Biochemist: The target is a YbgC/FadM family acyl-CoA thioesterase from Bacillales, and the binder is a nanobody.

Target sequence: MGSGSVNLEIVVRSTEIDVNGHVNNAKYLEYLEWGREEWYERSGLAYETFLAMGIQTVTVNININYRKECRQGDRLLITTEAERAGSTSYVLKQVIVNQAGERCGDALVTCVAMDAQARTSRPLPEELRRHFPEQS

Starting nanobody: QVQLVESGGGLVQPGGSLRLSCAASGSVSIILLMGWYRQAPGEQRESVASMVGGMEPTYADSVKGRFTISRDNAKNTVALQMNSLKPEDTAVYYCHAIADDSNEDKHYWGQGTQVTVSS

The predicted pose of the binder on its target:
């Protein structure tokens, strides 16, 4: 089956602004995390679903680019797309765009499926794998 | 590469209505923005309306209240409902999209569809 692409829209609040009037870099990672949570929800892979499978997903790498500053009152679109999957790992591609269509950031987020009890990596469950494009 | 195909242009009398639509196809990861530009003879291409995701649309001042843009993000389509058309709305209307391509914004344009408003 094809890739899953999921949107989350937020408004930057005053509590997210640093002393320079901009969203600090760590907050971008939180926005991305919220985007991934939405992706999991819409993919039928909420936390409880993974728990029932005995699986824990672990983020092992985030490669982020900071492109444009965000300010209080900006409306941001966070997109999350299933980029690719390996045997035990997968990559989600994320983009943050403001209301003017300007890219504020983008990231590749690498995750690993872990057997919760054995504490080792394991093959991706089909419930997760099916959201990723087929590899040629 | 994204391919944009427009439809819905034509000839209409002042005060009339037209609906333009545009479908995006091709292999792109994420389409960030879809919208419409127009270009009248001898003038530069100008933005008419655009949408980022499901956010509130942006409109040129000259069309506010008369034009309505809508998107179907699942089908990667965008439409422009043009009401109360005036002769100055006469132009070639181009579908526009911004997509993510290898961490860069890439702009795509349709072939254009003629809208003519005259008596």
């Amino acid at each position: 089956m094809g890739s899953g692409s999921v949107n989350l829209e937020i408004v930057v609040r005053s509590t997210e602004i640093d002393v320079n009037g901009h969203v600090n870099n760590a907050k971008y990672l939180e926005y991305l995390e919220w985007g991934r949570e939405e992706w999991y929800e819409r993919s039928g892979l909420a936390y409880e679903t993974f728990l029932a499978m005995g699986i824990q997903t672990v983020t092992v790498n985030i490669n982020i680019n900071y492109r444009k500053e965000c300010r209080q009152g900006d409306r941001l679109l966070i997109t999350t797309e299933a980029e690719r999957a390996g045997s035990t790992s997968y990559v989600l591609k994320q983009v943050i765009v403001n209301q003017a269509g300007e890219r504020c950031g983008d990231a590749l987020v690498t995750c690993v499926a872990m057997d919760a009890q054995a504490r080792t990596s394991r093959p991706l469950p089909e419930e997760l794998r099916r959201h990723f494009p087929e590899q040629s | 590469q994204v391919q944009l195909v427009e439809s819905g242009g034509g000839l209409v009398q002042p005060g009339g209505s037209l609906r333009l639509s545009c479908a995006a196809s091709g292999s792109v990861s994420i389409i960030l923005l879809m919208g419409w530009y127009r270009q009248a003879p001898g003038e530069q291409r100008e933005s008419v309306a655009s949408m980022v995701g499901g956010m509130e649309p942006t409109y040129a001042d000259s069309v506010k209240g008369r034009f309505t843009i809508s998107r179907d993000n699942a089908k990667n389509t965008v439409a422009l409902q043009m009401n109360s058309l005036k002769p100055e709305d006469t132009a070639v209307y181009y579908c526009h999209a911004i997509a993510d391509d290898s961490n860069e914004d890439k702009h795509y344009w349709g072939q254009g569809t003629q809208v003519t408003v005259s008596s």

Where is the site?

Structural biologist: It lies mainly on strands, taking in target residues within S5 to E9, N63 to N65, R75 to E81, K93 to N98 and D106 to L108. Loops add R67, Q99 to G101 and R103. Numbering runs sequentially along each chain, without an antibody scheme. All structures and binding effects here are computed rather than measured.

Biochemist: What does G54T do in the binder's CDR2?

Structural biologist: The starting nanobody has no reliable placement on the target, so G54 has no contacts to describe. The predicted effect is positive, and G54T is carried forward. T54 hydrogen bonds to target E9 through both backbone and side chain. Its hydroxyl probably helps anchor the loop, which may also be less flexible without glycine.

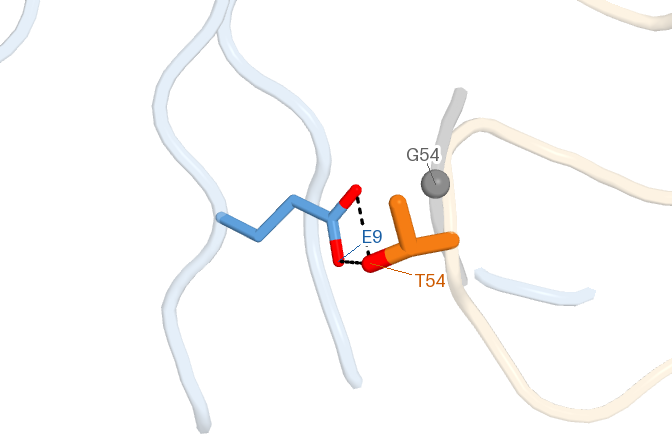
G54T is shown with target E9, with the old residue gray, the new side chain orange and the target blue. These views use one predicted model apiece and draw its polar contacts as dashes; the description keeps to bonds found in a majority of the models.

Biochemist: And L32Y, in CDR1?

Structural biologist: L32 rests against target V95 and V97. The replacement has a positive predicted effect and joins G54T in the best design so far. Tyrosine keeps both valine contacts and hydrogen bonds to target R103, so it seems suited to a hydrophobic patch with a polar rim. Elsewhere, binder N103 gains hydrogen bonds to target R103 and D106, while binder D100 leaves V95.

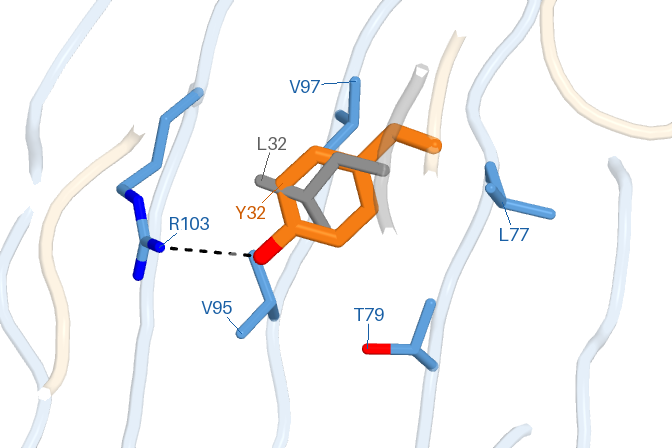
L32Y is shown with target L77, T79, V95, V97 and R103.

Biochemist: What about reversing a CDR3 charge with E104R?

Structural biologist: E104 only grazes target R103. The predicted effect is neutral, so glutamate stays. Arginine is just as marginal a contact, which may be why the charge matters little. Binder N103 loses its hydrogen bonds to target R103 and D106 at no evident cost.

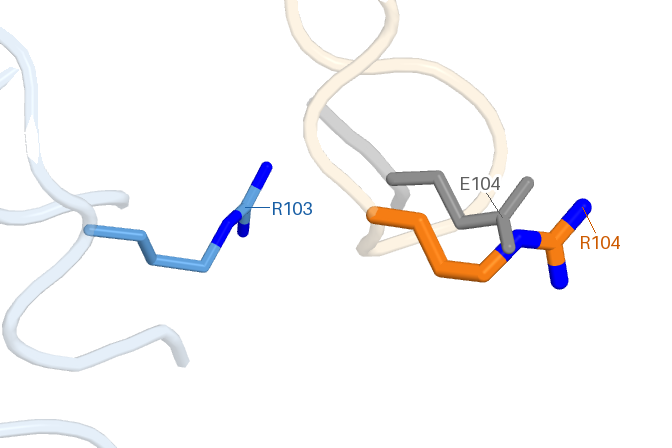
E104R is shown with target R103.

Biochemist: How does the binder fare with N103T?

Structural biologist: N103 hydrogen bonds to target R103 and D106. Here the predicted effect is negative. Threonine loses those bonds and merely brushes target R67, perhaps because it is too short. The same bonds vanish harmlessly with E104R, however, so their loss is not a full explanation.

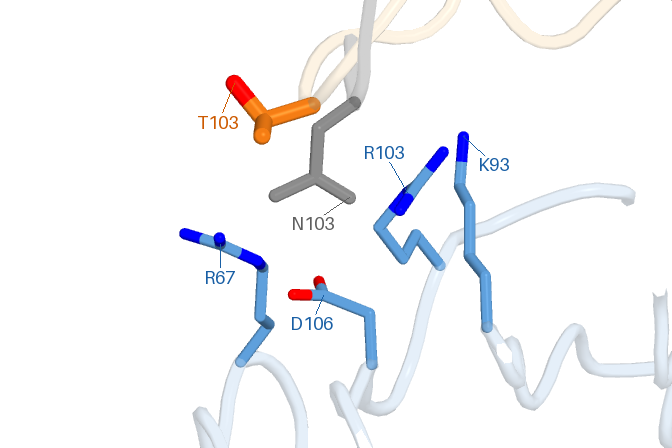
Binder N103T is shown with target R67, K93, R103 and D106.

Biochemist: What happens with L33F in CDR1?

Structural biologist: L33 makes only glancing contact with target A100 and G101. The design shows a negative predicted effect. Phenylalanine packs against both residues and binder V52 gains target N98, but binder M55 loses Q99. The ring may nudge CDR2 out of a better fit.

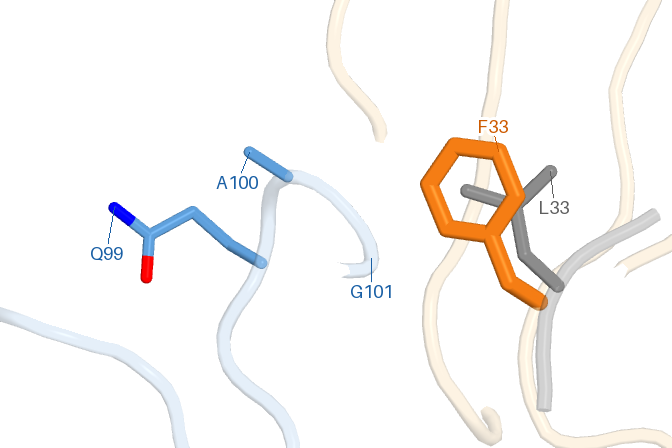
L33F is shown with target Q99, A100 and G101.

Biochemist: And M55T in CDR2?

Structural biologist: M55 lies across target E9, R75, L76, L77 and Q99. The predicted effect is negative. Threonine packs only against E9, to which its backbone also hydrogen bonds. A short, branched side chain probably cannot cover the surface that flexible methionine follows.

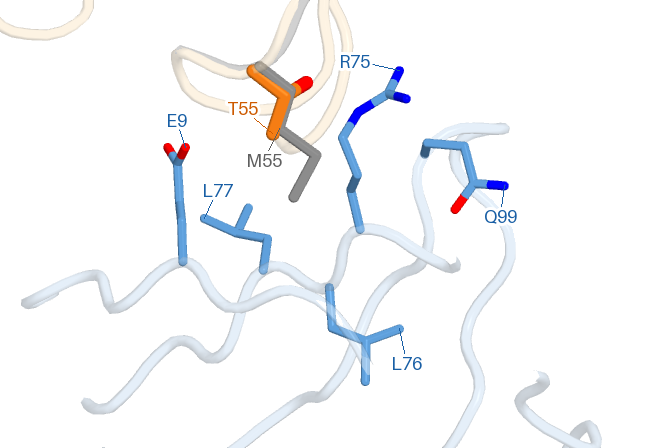
M55T is shown with target E9, R75, L76, L77 and Q99.

Biochemist: What does D105Y do in CDR3?

Structural biologist: D105 sits against target R103 in a salt bridge. The predicted effect is negligible, and aspartate stays. Tyrosine still packs against that arginine and hydrogen bonds to the backbone of target G101. Binder N103 swaps its bonds to target R103 and D106 for one to K93. The gains and losses plausibly cancel.

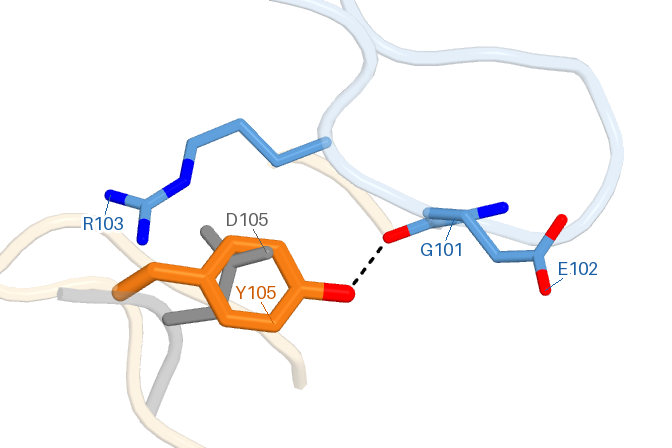
D105Y is shown with target G101, E102 and R103.

Biochemist: How about V52E in CDR2?

Structural biologist: V52 nestles against target L77 and Q99. The predicted effect is strongly negative, and the nanobody no longer has a dependable pose. The likely cause is the cost of burying a carboxylate against leucine with no compensating charge.

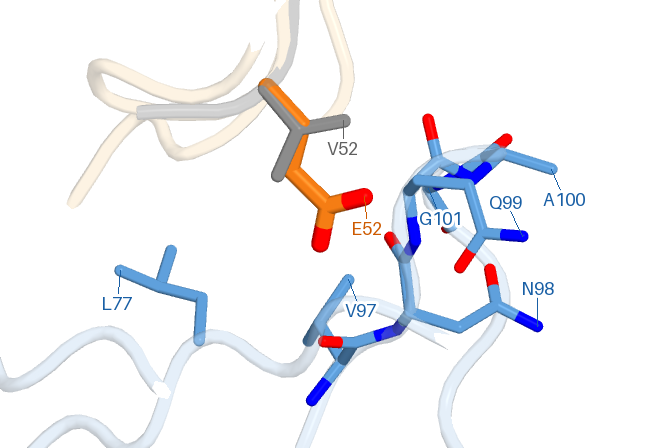
V52E, laid onto the earlier design's pose, is shown with target L77, V97, N98, Q99, A100 and G101.

Biochemist: What follows from Y32D in CDR1?

Structural biologist: Y32 covers target V95 and V97 and hydrogen bonds to target R103. This replacement has a large negative predicted effect, leaving the binder's position uncertain. Aspartate could in principle pair with the arginine, but it probably leaves the valines uncovered and puts a charge beside them.

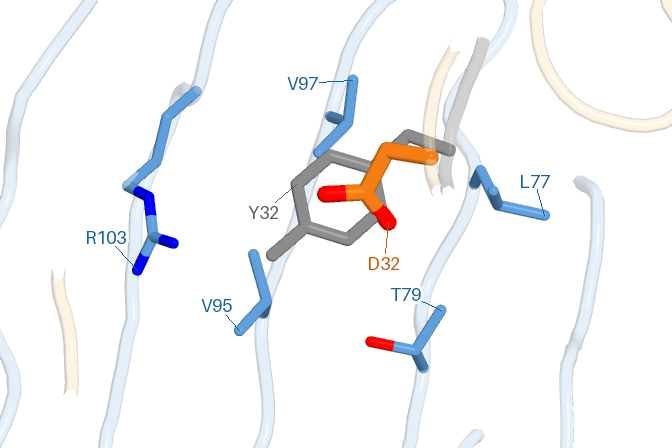
Y32D is shown with target L77, T79, V95, V97 and R103.

Biochemist: And I30T, in the same loop?

Structural biologist: I30 contacts target S5 and T79. The predicted effect is neutral, so isoleucine remains. Threonine keeps both contacts and adds a hydrogen bond to target E81. This fairly polar spot seems to accept either branched side chain, and the new bond may only replace one made with water.

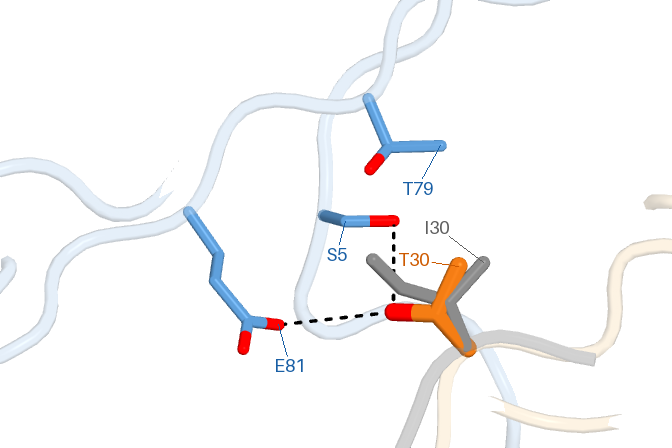
I30T is shown with target S5, T79 and E81.

Biochemist: What about T54E in CDR2?

Structural biologist: T54 holds target E9 through backbone and side-chain hydrogen bonds. The predicted effect comes out negative. Glutamate retains only the backbone bond. Losing the hydroxyl donor and placing one acid near another probably both contribute.

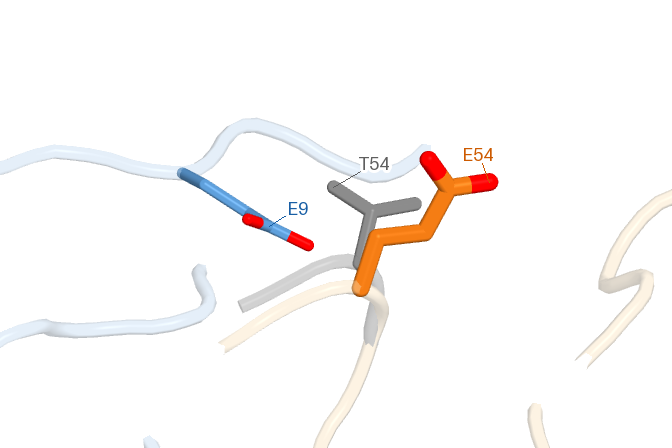
T54E is shown with target E9.

Biochemist: And M55Y next door?

Structural biologist: M55 spans target E9, R75, L76, L77 and Q99. The predicted effect is negative by a wide margin. Tyrosine keeps E9, R75 and L76 and hydrogen bonds to the backbone of target I10 and L76, while binder T54 gains packing against E9. Like threonine at position 55, though, it loses L77 and Q99. Those contacts may matter more than added hydrogen bonds, although they do not explain why tyrosine fares so much worse.

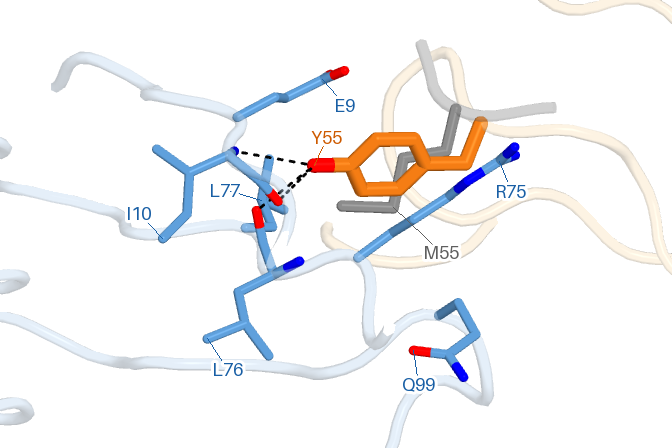
M55Y is shown with target E9, I10, R75, L76, L77 and Q99.

Biochemist: What does Y32V do in CDR1?

Structural biologist: Y32 lies on target V95 and V97 while bonding to target R103. The predicted effect is strongly negative, with no trustworthy pose. Since leucine supports a pose and tyrosine improves on it, hydrophobicity alone seems insufficient. The side chain probably needs enough length to reach the patch.

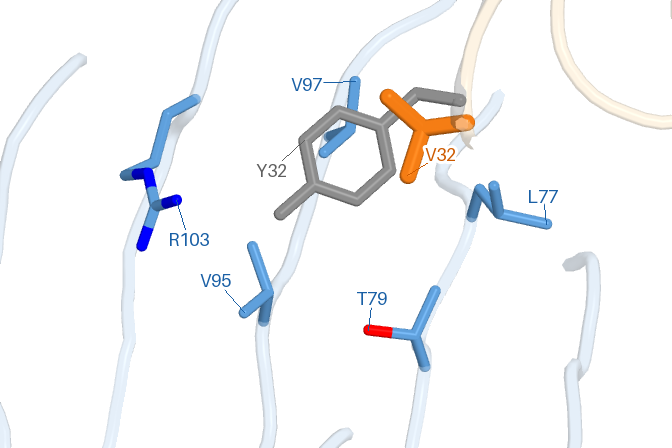
Y32V is shown with target L77, T79, V95, V97 and R103.

Biochemist: How does N103R fare in CDR3?

Structural biologist: Binder N103 has its hydrogen bonds to target R103 and D106. The predicted effect is strongly positive, making this the best design so far. The new arginine forms a salt bridge with target D106 and packs along D106, A107 and L108. It hydrogen bonds to the side chain of target N63 and the backbone of N63 and D106, while its own backbone bonds to R67. Elsewhere, binder I30 gains target N7, and binder D100 settles against K93 and V95. Arginine's reach and charge probably let it bridge strands that asparagine and threonine cannot.

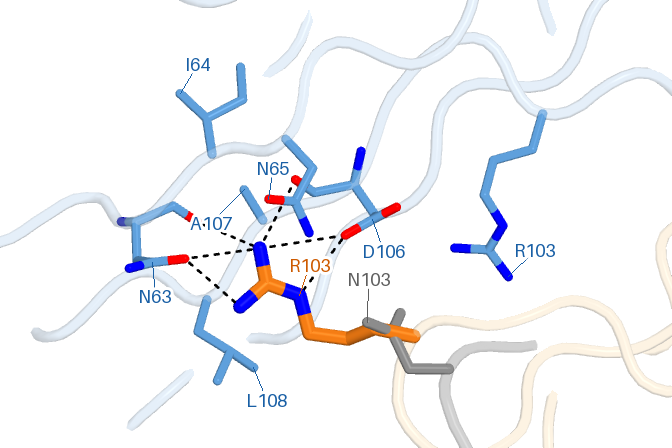
Binder N103R is shown with target N63, I64, N65, R103, D106, A107 and L108.

Biochemist: On that background, what does V52A do in CDR2?

Structural biologist: V52 now leans on target L77. The replacement has a negative predicted effect. Alanine touches target Q99 instead, binder S29 gains a hydrogen bond to target E81, and binder D100 loses its packing against K93. Together with V52E, this suggests that the position needs a nonpolar side chain large enough to meet L77.

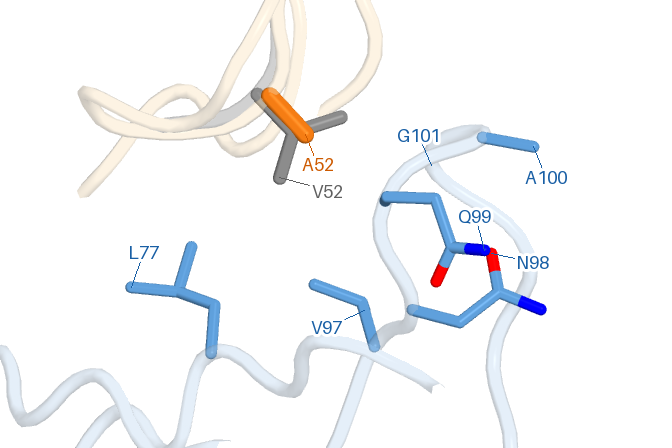
V52A is shown with target L77, V97, N98, Q99, A100 and G101.

Biochemist: And S102E in CDR3?

Structural biologist: S102 scarcely reaches target K93. The predicted effect is neutral, and serine stays. Glutamate finds no consistent partner, probably remaining in solvent. Binder I30 loses target S5 and N7 without an apparent penalty.

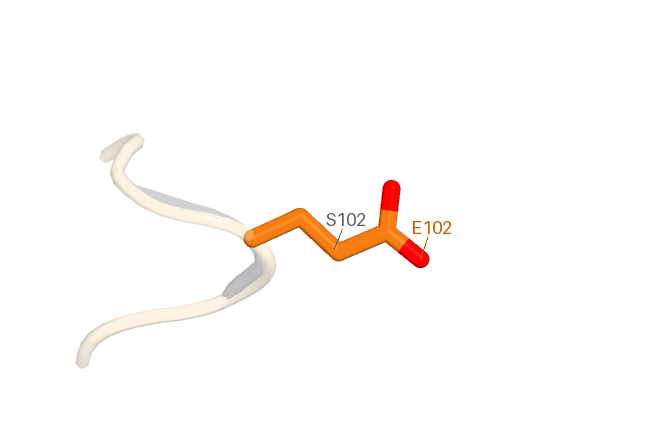
S102E is shown with no target residue near enough to draw.

Biochemist: Which design is best overall?

Structural biologist: It is G54T+L32Y+N103R. Its predicted effect relative to the start is strongly positive, and its interface is modelled with confidence.

Final nanobody: QVQLVESGGGLVQPGGSLRLSCAASGSVSIIYLMGWYRQAPGEQRESVASMVGTMEPTYADSVKGRFTISRDNAKNTVALQMNSLKPEDTAVYYCHAIADDSREDKHYWGQGTQVTVSS

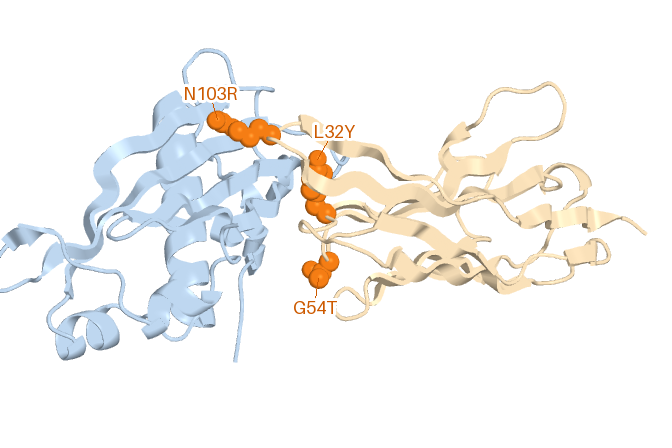
The whole final complex is shown with the target pale blue, the binder pale orange and the side chains of G54T+L32Y+N103R as orange spheres.

Biochemist: So what does this target want from a binder?

Structural biologist: The predictions favor nonpolar packing flanked by polar anchors. In CDR1, they favor a large side chain at position 32, with tyrosine the best tried, which in the final complex rests on target V97. Binder I30 covers target S5, V6, N7 and T79. In CDR2, they favor valine at 52 against target L77, threonine at 54 bonding to target E9, and flexible methionine at 55 reaching target L77 and Q99.

In CDR3, they favor complementary charges, above all the binder's long R103 against target D106. Binder D100 forms salt bridges with target K93 and R103 despite lying near target E81, binder E104 pairs with target R67, and binder D105 with target R103. The replacements tried at 30, 102, 104 and 105 are tolerated, though only S102E is assessed alongside N103R.

The predictions disfavor acids at binder positions 32, 52 and 54, shortened side chains at 32, 52, 55 and 103, and aromatic rings at 33 and 55, even when those rings make new contacts.